# Reshaping a Helical Binder for an SCP2 Sterol-Binding Domain

The target was an SCP2 sterol-binding domain-containing protein from a Chloroflexota bacterium, a member of a family known for binding sterols and other lipids. The binder was an 87-residue miniprotein built from helices.

Target sequence: MPEFTSAAQALEALPALADPEKLAGLEASVLFDLSGEGGGQWTATIANSQLSIAEEAIAAPTMTLKMTAADFVAMVNGDLNAMAAFMQGRLKVEGDMSVAVRLQSLFG

Starting binder sequence: DEEEIIERLREEMGEPFERLQRRLPREVEDEEELEEALDAIFEGFREKADEEIENEELREEFREFLEEREEEFREFFRELFRELLRR

In the starting model, helices 1 and 3 of the binder lay against two helices of the target and the strand residue V93 between them. From helix 1, binder F17 rested against target M87, E18 against M83, and Q21 formed a hydrogen bond to Q104. Helix 3 supplied most of the interface. Its F65 met Q88, E72 met F86, F73 covered F86 and M87, and F76 reached M83, F86, M97 and V101. Further along, E75 and E79 lay on M97, E79 also touched S98, L80 met V101, and E83 met R102. One feature looked awkward: binder R69 sat near target K92, which carries the same charge.

Structures and binding changes alike were computed by a structure prediction model; nothing was measured in the lab. Each round applied one or more substitutions to the reference, meaning the best design so far. A variant predicted to bind better became the new reference; otherwise the reference stood.

## Round 1: F73T, F77H, L80Q

Affinity of the binder for the target following F73T, F77H and L80Q, with the starting design as reference, was predicted to decrease. All three positions are in helix 3. F73 had covered target F86 and M87, and L80 had met V101, while F77 had no steady contact. The model found no trustworthy placement for the variant, so its new contacts cannot be read. A likely reason is that smaller or more polar side chains suited this greasy surface less well. The reference was unchanged.

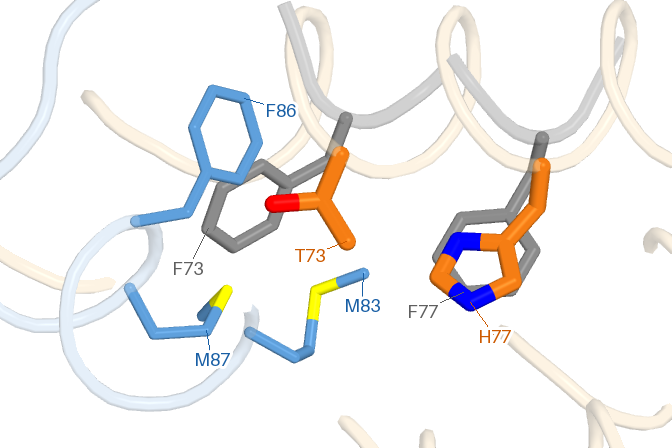
Close-up of F73T and F77H near target residues M83, F86 and M87, with the old side chains gray, the new ones orange and the target blue. Each close-up shows one of several predicted models, with close polar atoms joined by dashes; a bond that most other predictions lack is treated as absent in the text.

## Round 2: E11A, E75Y

E11A and E75Y likely made the binder, relative to the reference, neither tighter nor looser. E11, in helix 1, had only grazed target Q88; A11 grazed Q88 and A84. In helix 3, E75 had rested on M97, and Y75 did the same. The unchanged main contact fits the flat outcome, although tyrosine is larger and aromatic. Neither substitution was carried forward.

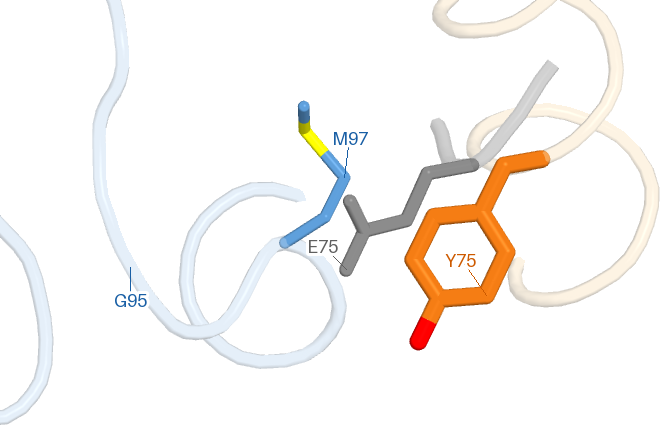
Close-up of E75Y beside target residues G95 and M97.

## Round 3: E11D, F17Y, E72F

In the E11D, F17Y, E72F variant, recognition of the target was predicted to be intact, at about the level of the reference. D11 grazed target Q88 as E11 had, and Y17 kept F17's place against M87. In helix 3, E72 had touched only F86, whereas F72 also reached V93 and M97. Elsewhere, binder Q21 gained contact with M83, and E79 with V101. The contacts do not explain why this wider coverage brought no predicted gain. The reference stayed as it was.

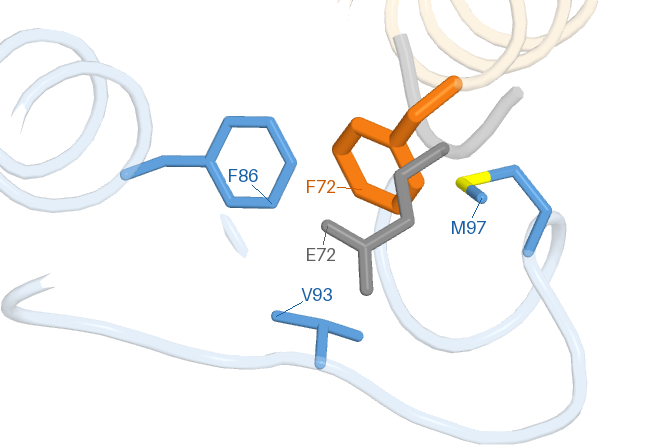
Close-up of E72F with target residues F86, V93 and M97.

## Round 4: R69H, F76M, E79Q

Affinity of the binder for the target following R69H, F76M and E79Q, with the starting design still the reference, was expected to decrease. All three sit in helix 3. R69 had been near the like-charged K92, F76 had spanned M83, F86, M97 and V101, and E79 had rested on M97 and S98. No dependable pose emerged for the variant. Losing the broad aromatic side chain of F76 may have contributed, but the round does not separate the three changes. None was kept.

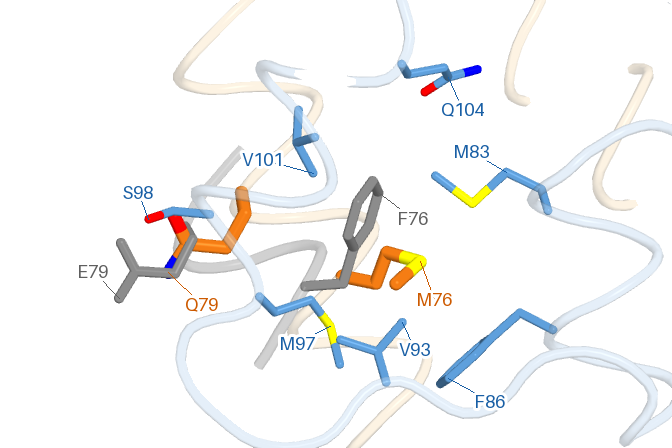
Close-up of F76M and E79Q among target residues M83, F86, V93, M97, S98, V101 and Q104.

## Round 5: E11A, R69F, E79K

E11A, R69F and E79K likely made the binder, relative to the reference, a looser binder. E11A had appeared in round 2 without apparent harm, which draws attention to the helix 3 changes. R69F removed the positive charge near target K92, and E79K reversed the charge beside M97 and S98. The predicted interface became too uncertain to interpret. If easing the repulsion at K92 helped at all, it did not rescue the combination. The reference was retained.

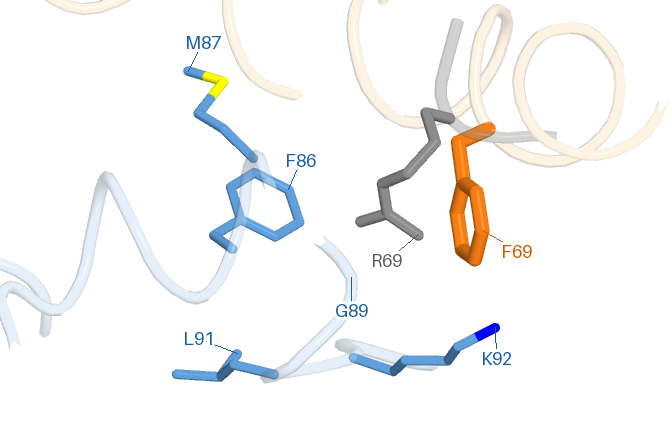
Close-up of R69F, laid onto the earlier design's pose, near target residues F86, M87, G89, L91 and K92.

## Round 6: G14F, E18S, F73L

In the G14F, E18S, F73L variant, recognition of the target was predicted to be better. In helix 1, G14 had made no steady contact, but F14 settled against target M83, A84 and M87. E18 had rested on M83; S18 only brushed M87. In helix 3, L73 held the same two residues as F73 had, F86 and M87, and E72 gained a hydrogen bond to the backbone of V93. The large apolar side chain at position 14 plausibly helped by filling space near the methionines, though the three changes were not tested apart. All three entered the new reference.

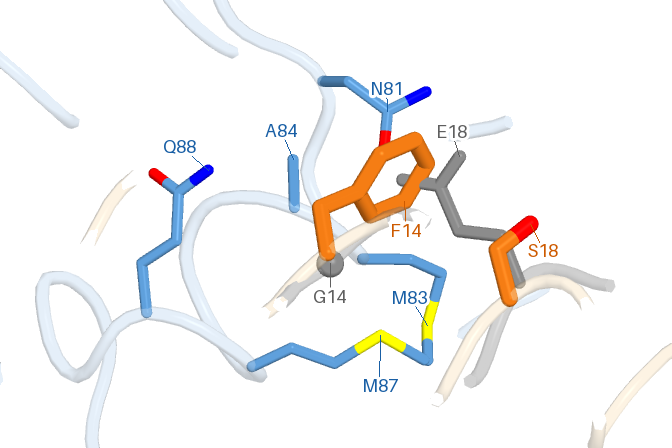
Close-up of G14F and E18S with target residues N81, M83, A84, M87 and Q88.

## Round 7: M13A, F81L

Affinity of the binder for the target following M13A and F81L, with the round 6 design as reference, was predicted to increase. The direct effects were small: M13 and A13, in helix 1, both made only light contact with target M87, and position 81, in helix 3, had no steady contact before or after. Around them, F14 gained N81, F17 gained M83, and F65 gained M87. Against that, R69 lost a hydrogen bond to the backbone of F86 and its contact with G89, and E72 lost its bond to the backbone of V93. With gains and losses mixed, the contacts give no clear cause. Both substitutions were carried forward.

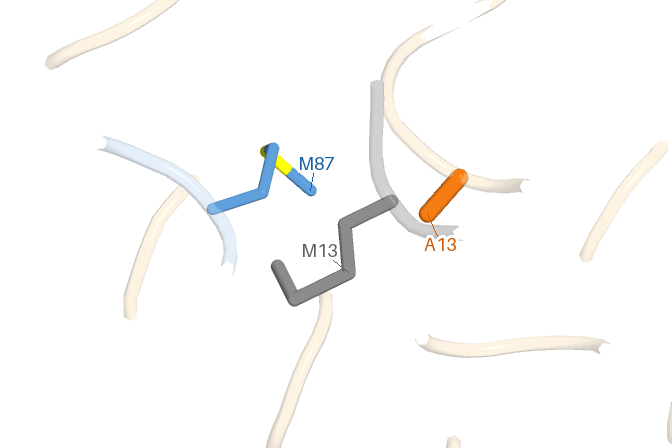
Close-up of M13A beside target residue M87.

## Round 8: F14I, F65V

F14I and F65V likely made the binder, relative to the reference, a much looser binder. In helix 1, F14 had touched target N81, M83, A84 and M87, while I14 kept only A84. In helix 3, F65 had rested on M87, and V65 had no steady contact. Both new side chains are smaller, which probably left the methionine surface less well covered. The pair does not show which loss mattered more. The reference did not change.

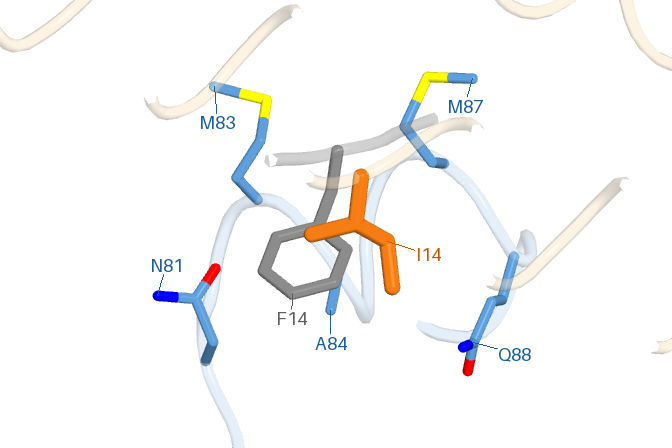
Close-up of F14I near target residues N81, M83, A84, M87 and Q88.

## Round 9: E72D, L73A, E83Q

In the E72D, L73A, E83Q variant, recognition of the target was predicted to be far poorer. All three lie in helix 3. D72 still met target F86, but A73 kept only M87 of the three residues L73 had covered, losing M83 and F86. Q83 stayed near V101 and R102 and gained a hydrogen bond to the backbone of S98, yet the salt bridge between E83 and R102 was gone. Alanine's small size and glutamine's lack of charge are both plausible causes. The reference stood.

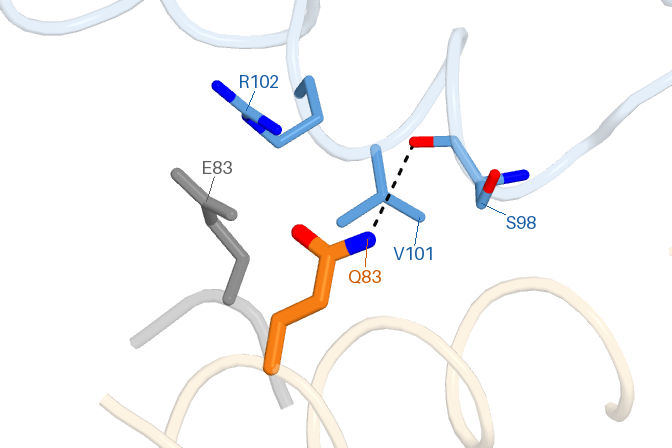
Close-up of E83Q with target residues S98, V101 and R102.

## Round 10: L73F, E83P

Affinity of the binder for the target following L73F and E83P, with the round 7 design as reference, was predicted to decrease sharply. L73 had covered target M83, F86 and M87, and E83 had paired with R102. The variant gave no reliable interface. Phenylalanine had occupied position 73 in the starting design, so proline, which fits poorly inside a helix, is the likelier culprit, though this was not isolated. Neither substitution was kept.

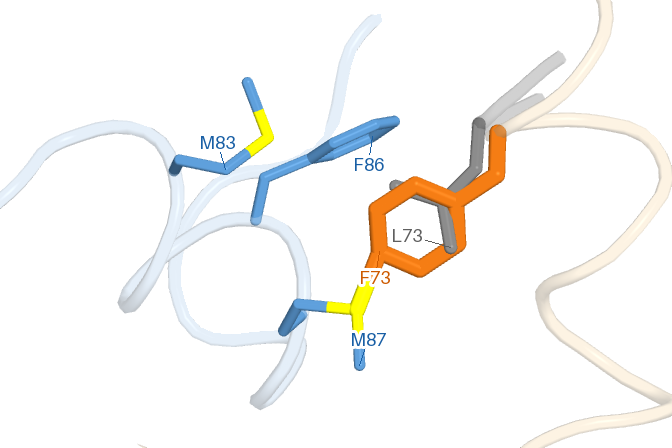
Close-up of L73F near target residues M83, F86 and M87.

## Round 11: R69F, E79R, E83P

R69F, E79R and E83P likely made the binder, relative to the reference, a far looser binder. In the reference, R69 lay against target F86 and M87 and its side chain formed a hydrogen bond to the backbone of M87. E79 rested on M97 and S98, and E83 held its salt bridge with R102. No usable pose survived the changes. Phenylalanine's side chain cannot make R69's hydrogen bond, and proline cannot make E83's salt bridge, so both losses may have counted. The reference was untouched.

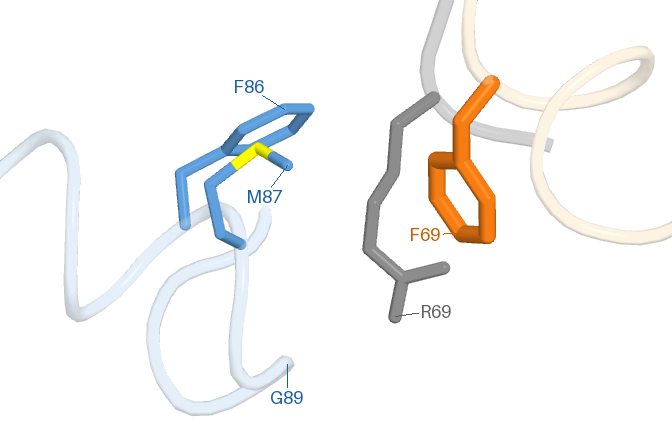
Close-up of R69F, laid onto the earlier design's pose, with target residues F86, M87 and G89.

## Round 12: A13I, F17D, L80R

In the A13I, F17D, L80R variant, recognition of the target was predicted to be far poorer. F17, in helix 1, had rested on target M83 and M87; L80, in helix 3, had met V101; A13 had touched M87 only lightly. The model could no longer place the binder with confidence. Putting charged side chains where two apolar ones had met an apolar surface is a probable reason. The reference held.

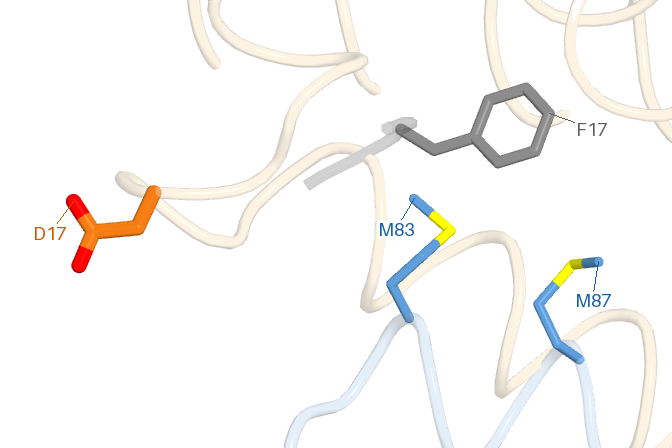
Close-up of F17D, laid onto the earlier design's pose, beside target residues M83 and M87.

## Round 13: F65V, R87E

Affinity of the binder for the target following F65V and R87E, with the round 7 design still the reference, was predicted to fall steeply. R87, at the binder's end, had no steady contact in either form. V65 again lost F65's contact with target M87. Nearby, F17 and L73 both let go of M83, and R69 lost its hydrogen bond to the backbone of M87, while F76 gained F86. Valine is probably too small to replace phenylalanine here. Neither substitution went forward.

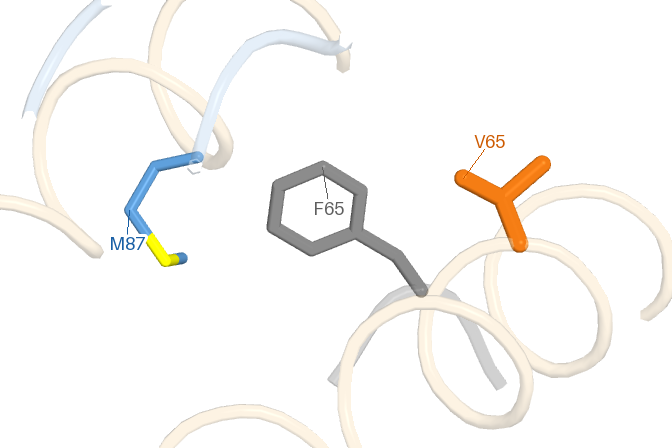
Close-up of F65V near target residue M87.

## Round 14: R10Q, F14I

R10Q and F14I likely made the binder, relative to the reference, a tighter binder. Both positions are in helix 1. Position 10 had no steady contact before or after. I14 gave up target N81 but kept M83, A84 and M87, a fuller set than it had shown beside F65V in round 8. Isoleucine is smaller than phenylalanine but still apolar, which may be enough here. Both substitutions joined the reference.

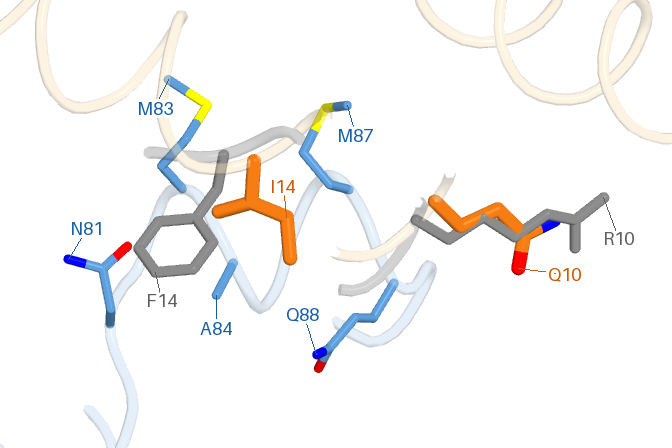
Close-up of F14I and R10Q with target residues N81, M83, A84, M87 and Q88.

## Round 15: E72L, L73Q

In the E72L, L73Q variant, recognition of the target was predicted to be far poorer. These neighbors are in helix 3. L72 kept target F86 and added M97, but Q73 lost L73's contact with M83, holding only F86 and M87. In helix 1, I14 also lost M87. Glutamine's polarity probably suited this apolar patch badly, although the two changes were not separated. The reference remained.

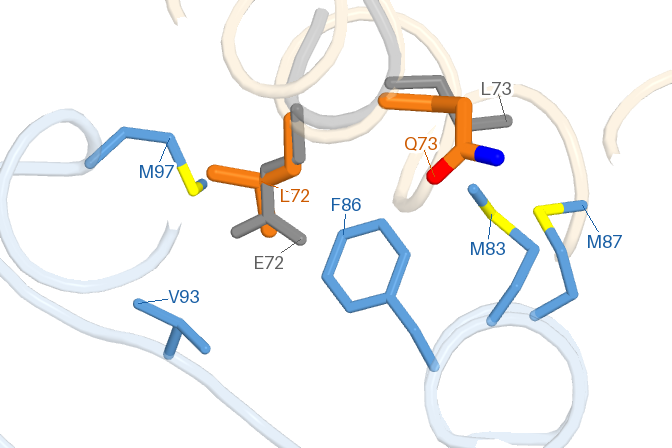
Close-up of L73Q and E72L among target residues M83, F86, M87, V93 and M97.

## Round 16: E75R, E79D, R86Q

Affinity of the binder for the target following E75R, E79D and R86Q, with the round 14 design as reference, was predicted to drop markedly. E75 had rested on target M97, which R75 only skimmed, along with G95. E79 had covered M97, S98 and V101; D79 kept just S98. R86Q removed a like charge near R102 without adding a steady contact. Aspartate keeps glutamate's charge but is shorter, which may explain the lost reach. No substitution was retained.

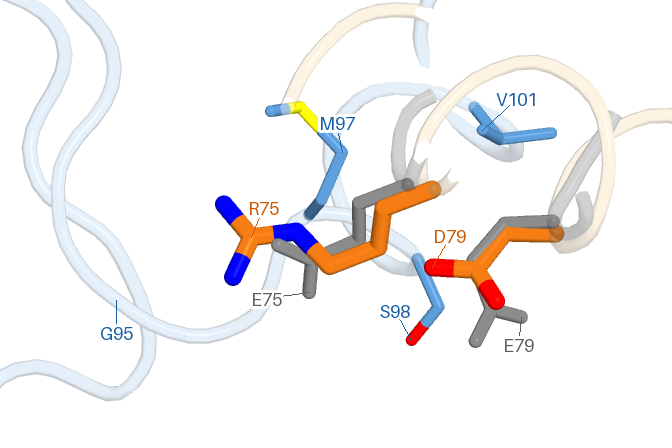
Close-up of E79D and E75R with target residues G95, M97, S98 and V101.

## Round 17: E79R, L80I, R86A

E79R, L80I and R86A likely made the binder, relative to the reference, a much looser binder. E79 had covered target M97, S98 and V101, L80 had met V101, and R86 had sat near the like-charged R102. The variant's interface could not be modelled convincingly. L80I is a mild change between apolar side chains, so the charge reversal at position 79 is the more likely cause, but that remains an inference. The reference stayed in place.

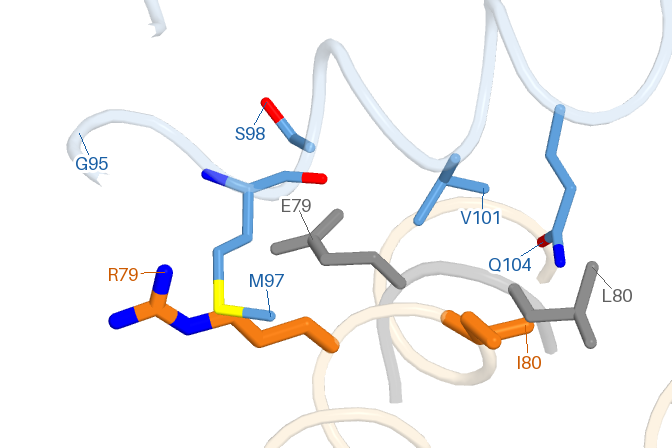
Close-up of E79R and L80I near target residues G95, M97, S98, V101 and Q104.

## Round 18: E72Q

In the E72Q variant, recognition of the target was predicted to be better. E72, in helix 3, had met only F86 on the target. Q72 kept that contact, added M97, and formed a hydrogen bond to the backbone of V93. Glutamine is neutral yet still polar, which plausibly suits a spot where apolar side chains lie beside exposed backbone. As the only change in the round, it alone accounts for the predicted gain. Q72 entered the reference.

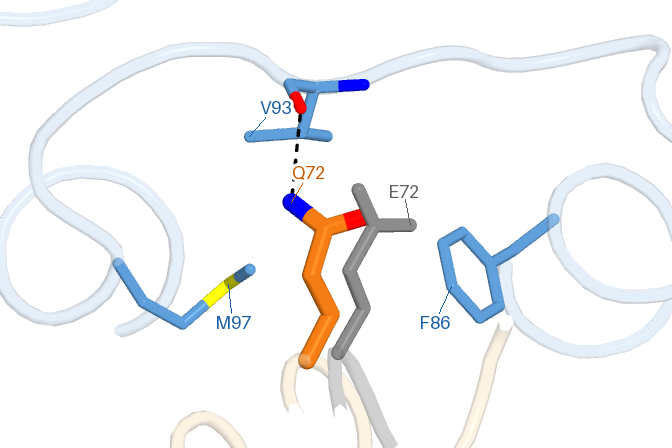
Close-up of E72Q with target residues F86, V93 and M97.

## Round 19: Q21I, E52L

Affinity of the binder for the target following Q21I and E52L, with the round 18 design as reference, was predicted to decrease greatly. Q21, in helix 1, had formed a hydrogen bond to target Q104; E52, in helix 2, had no steady contact. The variant yielded no believable interface. Isoleucine's side chain cannot form that hydrogen bond, a plausible reason for the loss, though E52L was not tested alone. Neither substitution was adopted.

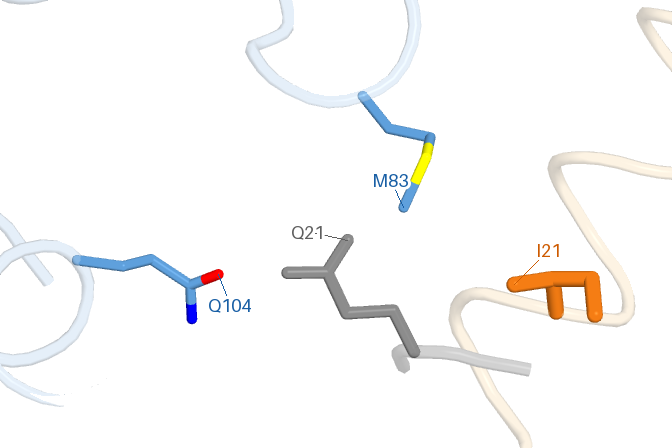
Close-up of Q21I, laid onto the earlier design's pose, near target residues M83 and Q104.

## The final design

The best design was therefore the round 18 variant, predicted to bind far better than the starting design. It carried R10Q, M13A, G14I, E18S, E72Q, F73L and F81L.

Final binder sequence: DEEEIIERLQEEAIEPFSRLQRRLPREVEDEEELEEALDAIFEGFREKADEEIENEELREEFREFLEEREEQLREFFRELLRELLRR

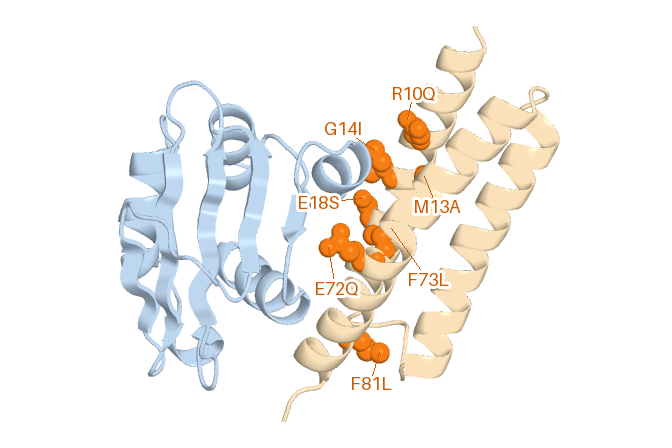
The whole final complex, with the target pale blue, the binder pale orange, and the side chains that differ from the start shown as orange spheres.

## What this target wants from a binder

The predictions favor an apolar core set against target M83, F86, M87, M97 and V101. Binder positions 14, 17, 65, 73, 76 and 80 carry it. Position 14 accepted phenylalanine or isoleucine, and position 73 favored leucine; threonine, alanine and glutamine there all appeared in weaker variants. Position 65 favored phenylalanine, since valine lost its contact in two separate pairings. At 17, an aromatic side chain was tolerated in both forms tried, while aspartate came with a large loss. Phenylalanine at 76 and leucine at 80 are best kept, though their replacements were only tested in company.

Around that core, the predictions favor a few well-placed polar side chains. Glutamine at 72 has the clearest support, having been tested alone. Glutamine at 21, facing Q104, and arginine at 69, bonded to the backbone of M87, appear worth keeping. So does glutamate at 83, paired with R102. Glutamate at 79 also seems best left alone: glutamine, lysine, arginine and aspartate all appeared in weaker variants, always beside other changes. Position 75 looked more forgiving, accepting tyrosine, but arginine there accompanied a large loss.

What to avoid follows from this: small or polar replacements within the apolar core, positive charge at position 79, and proline at 83. More contacts did not guarantee a better prediction, as E72F showed, and where substitutions came together, the lesson for each remains provisional.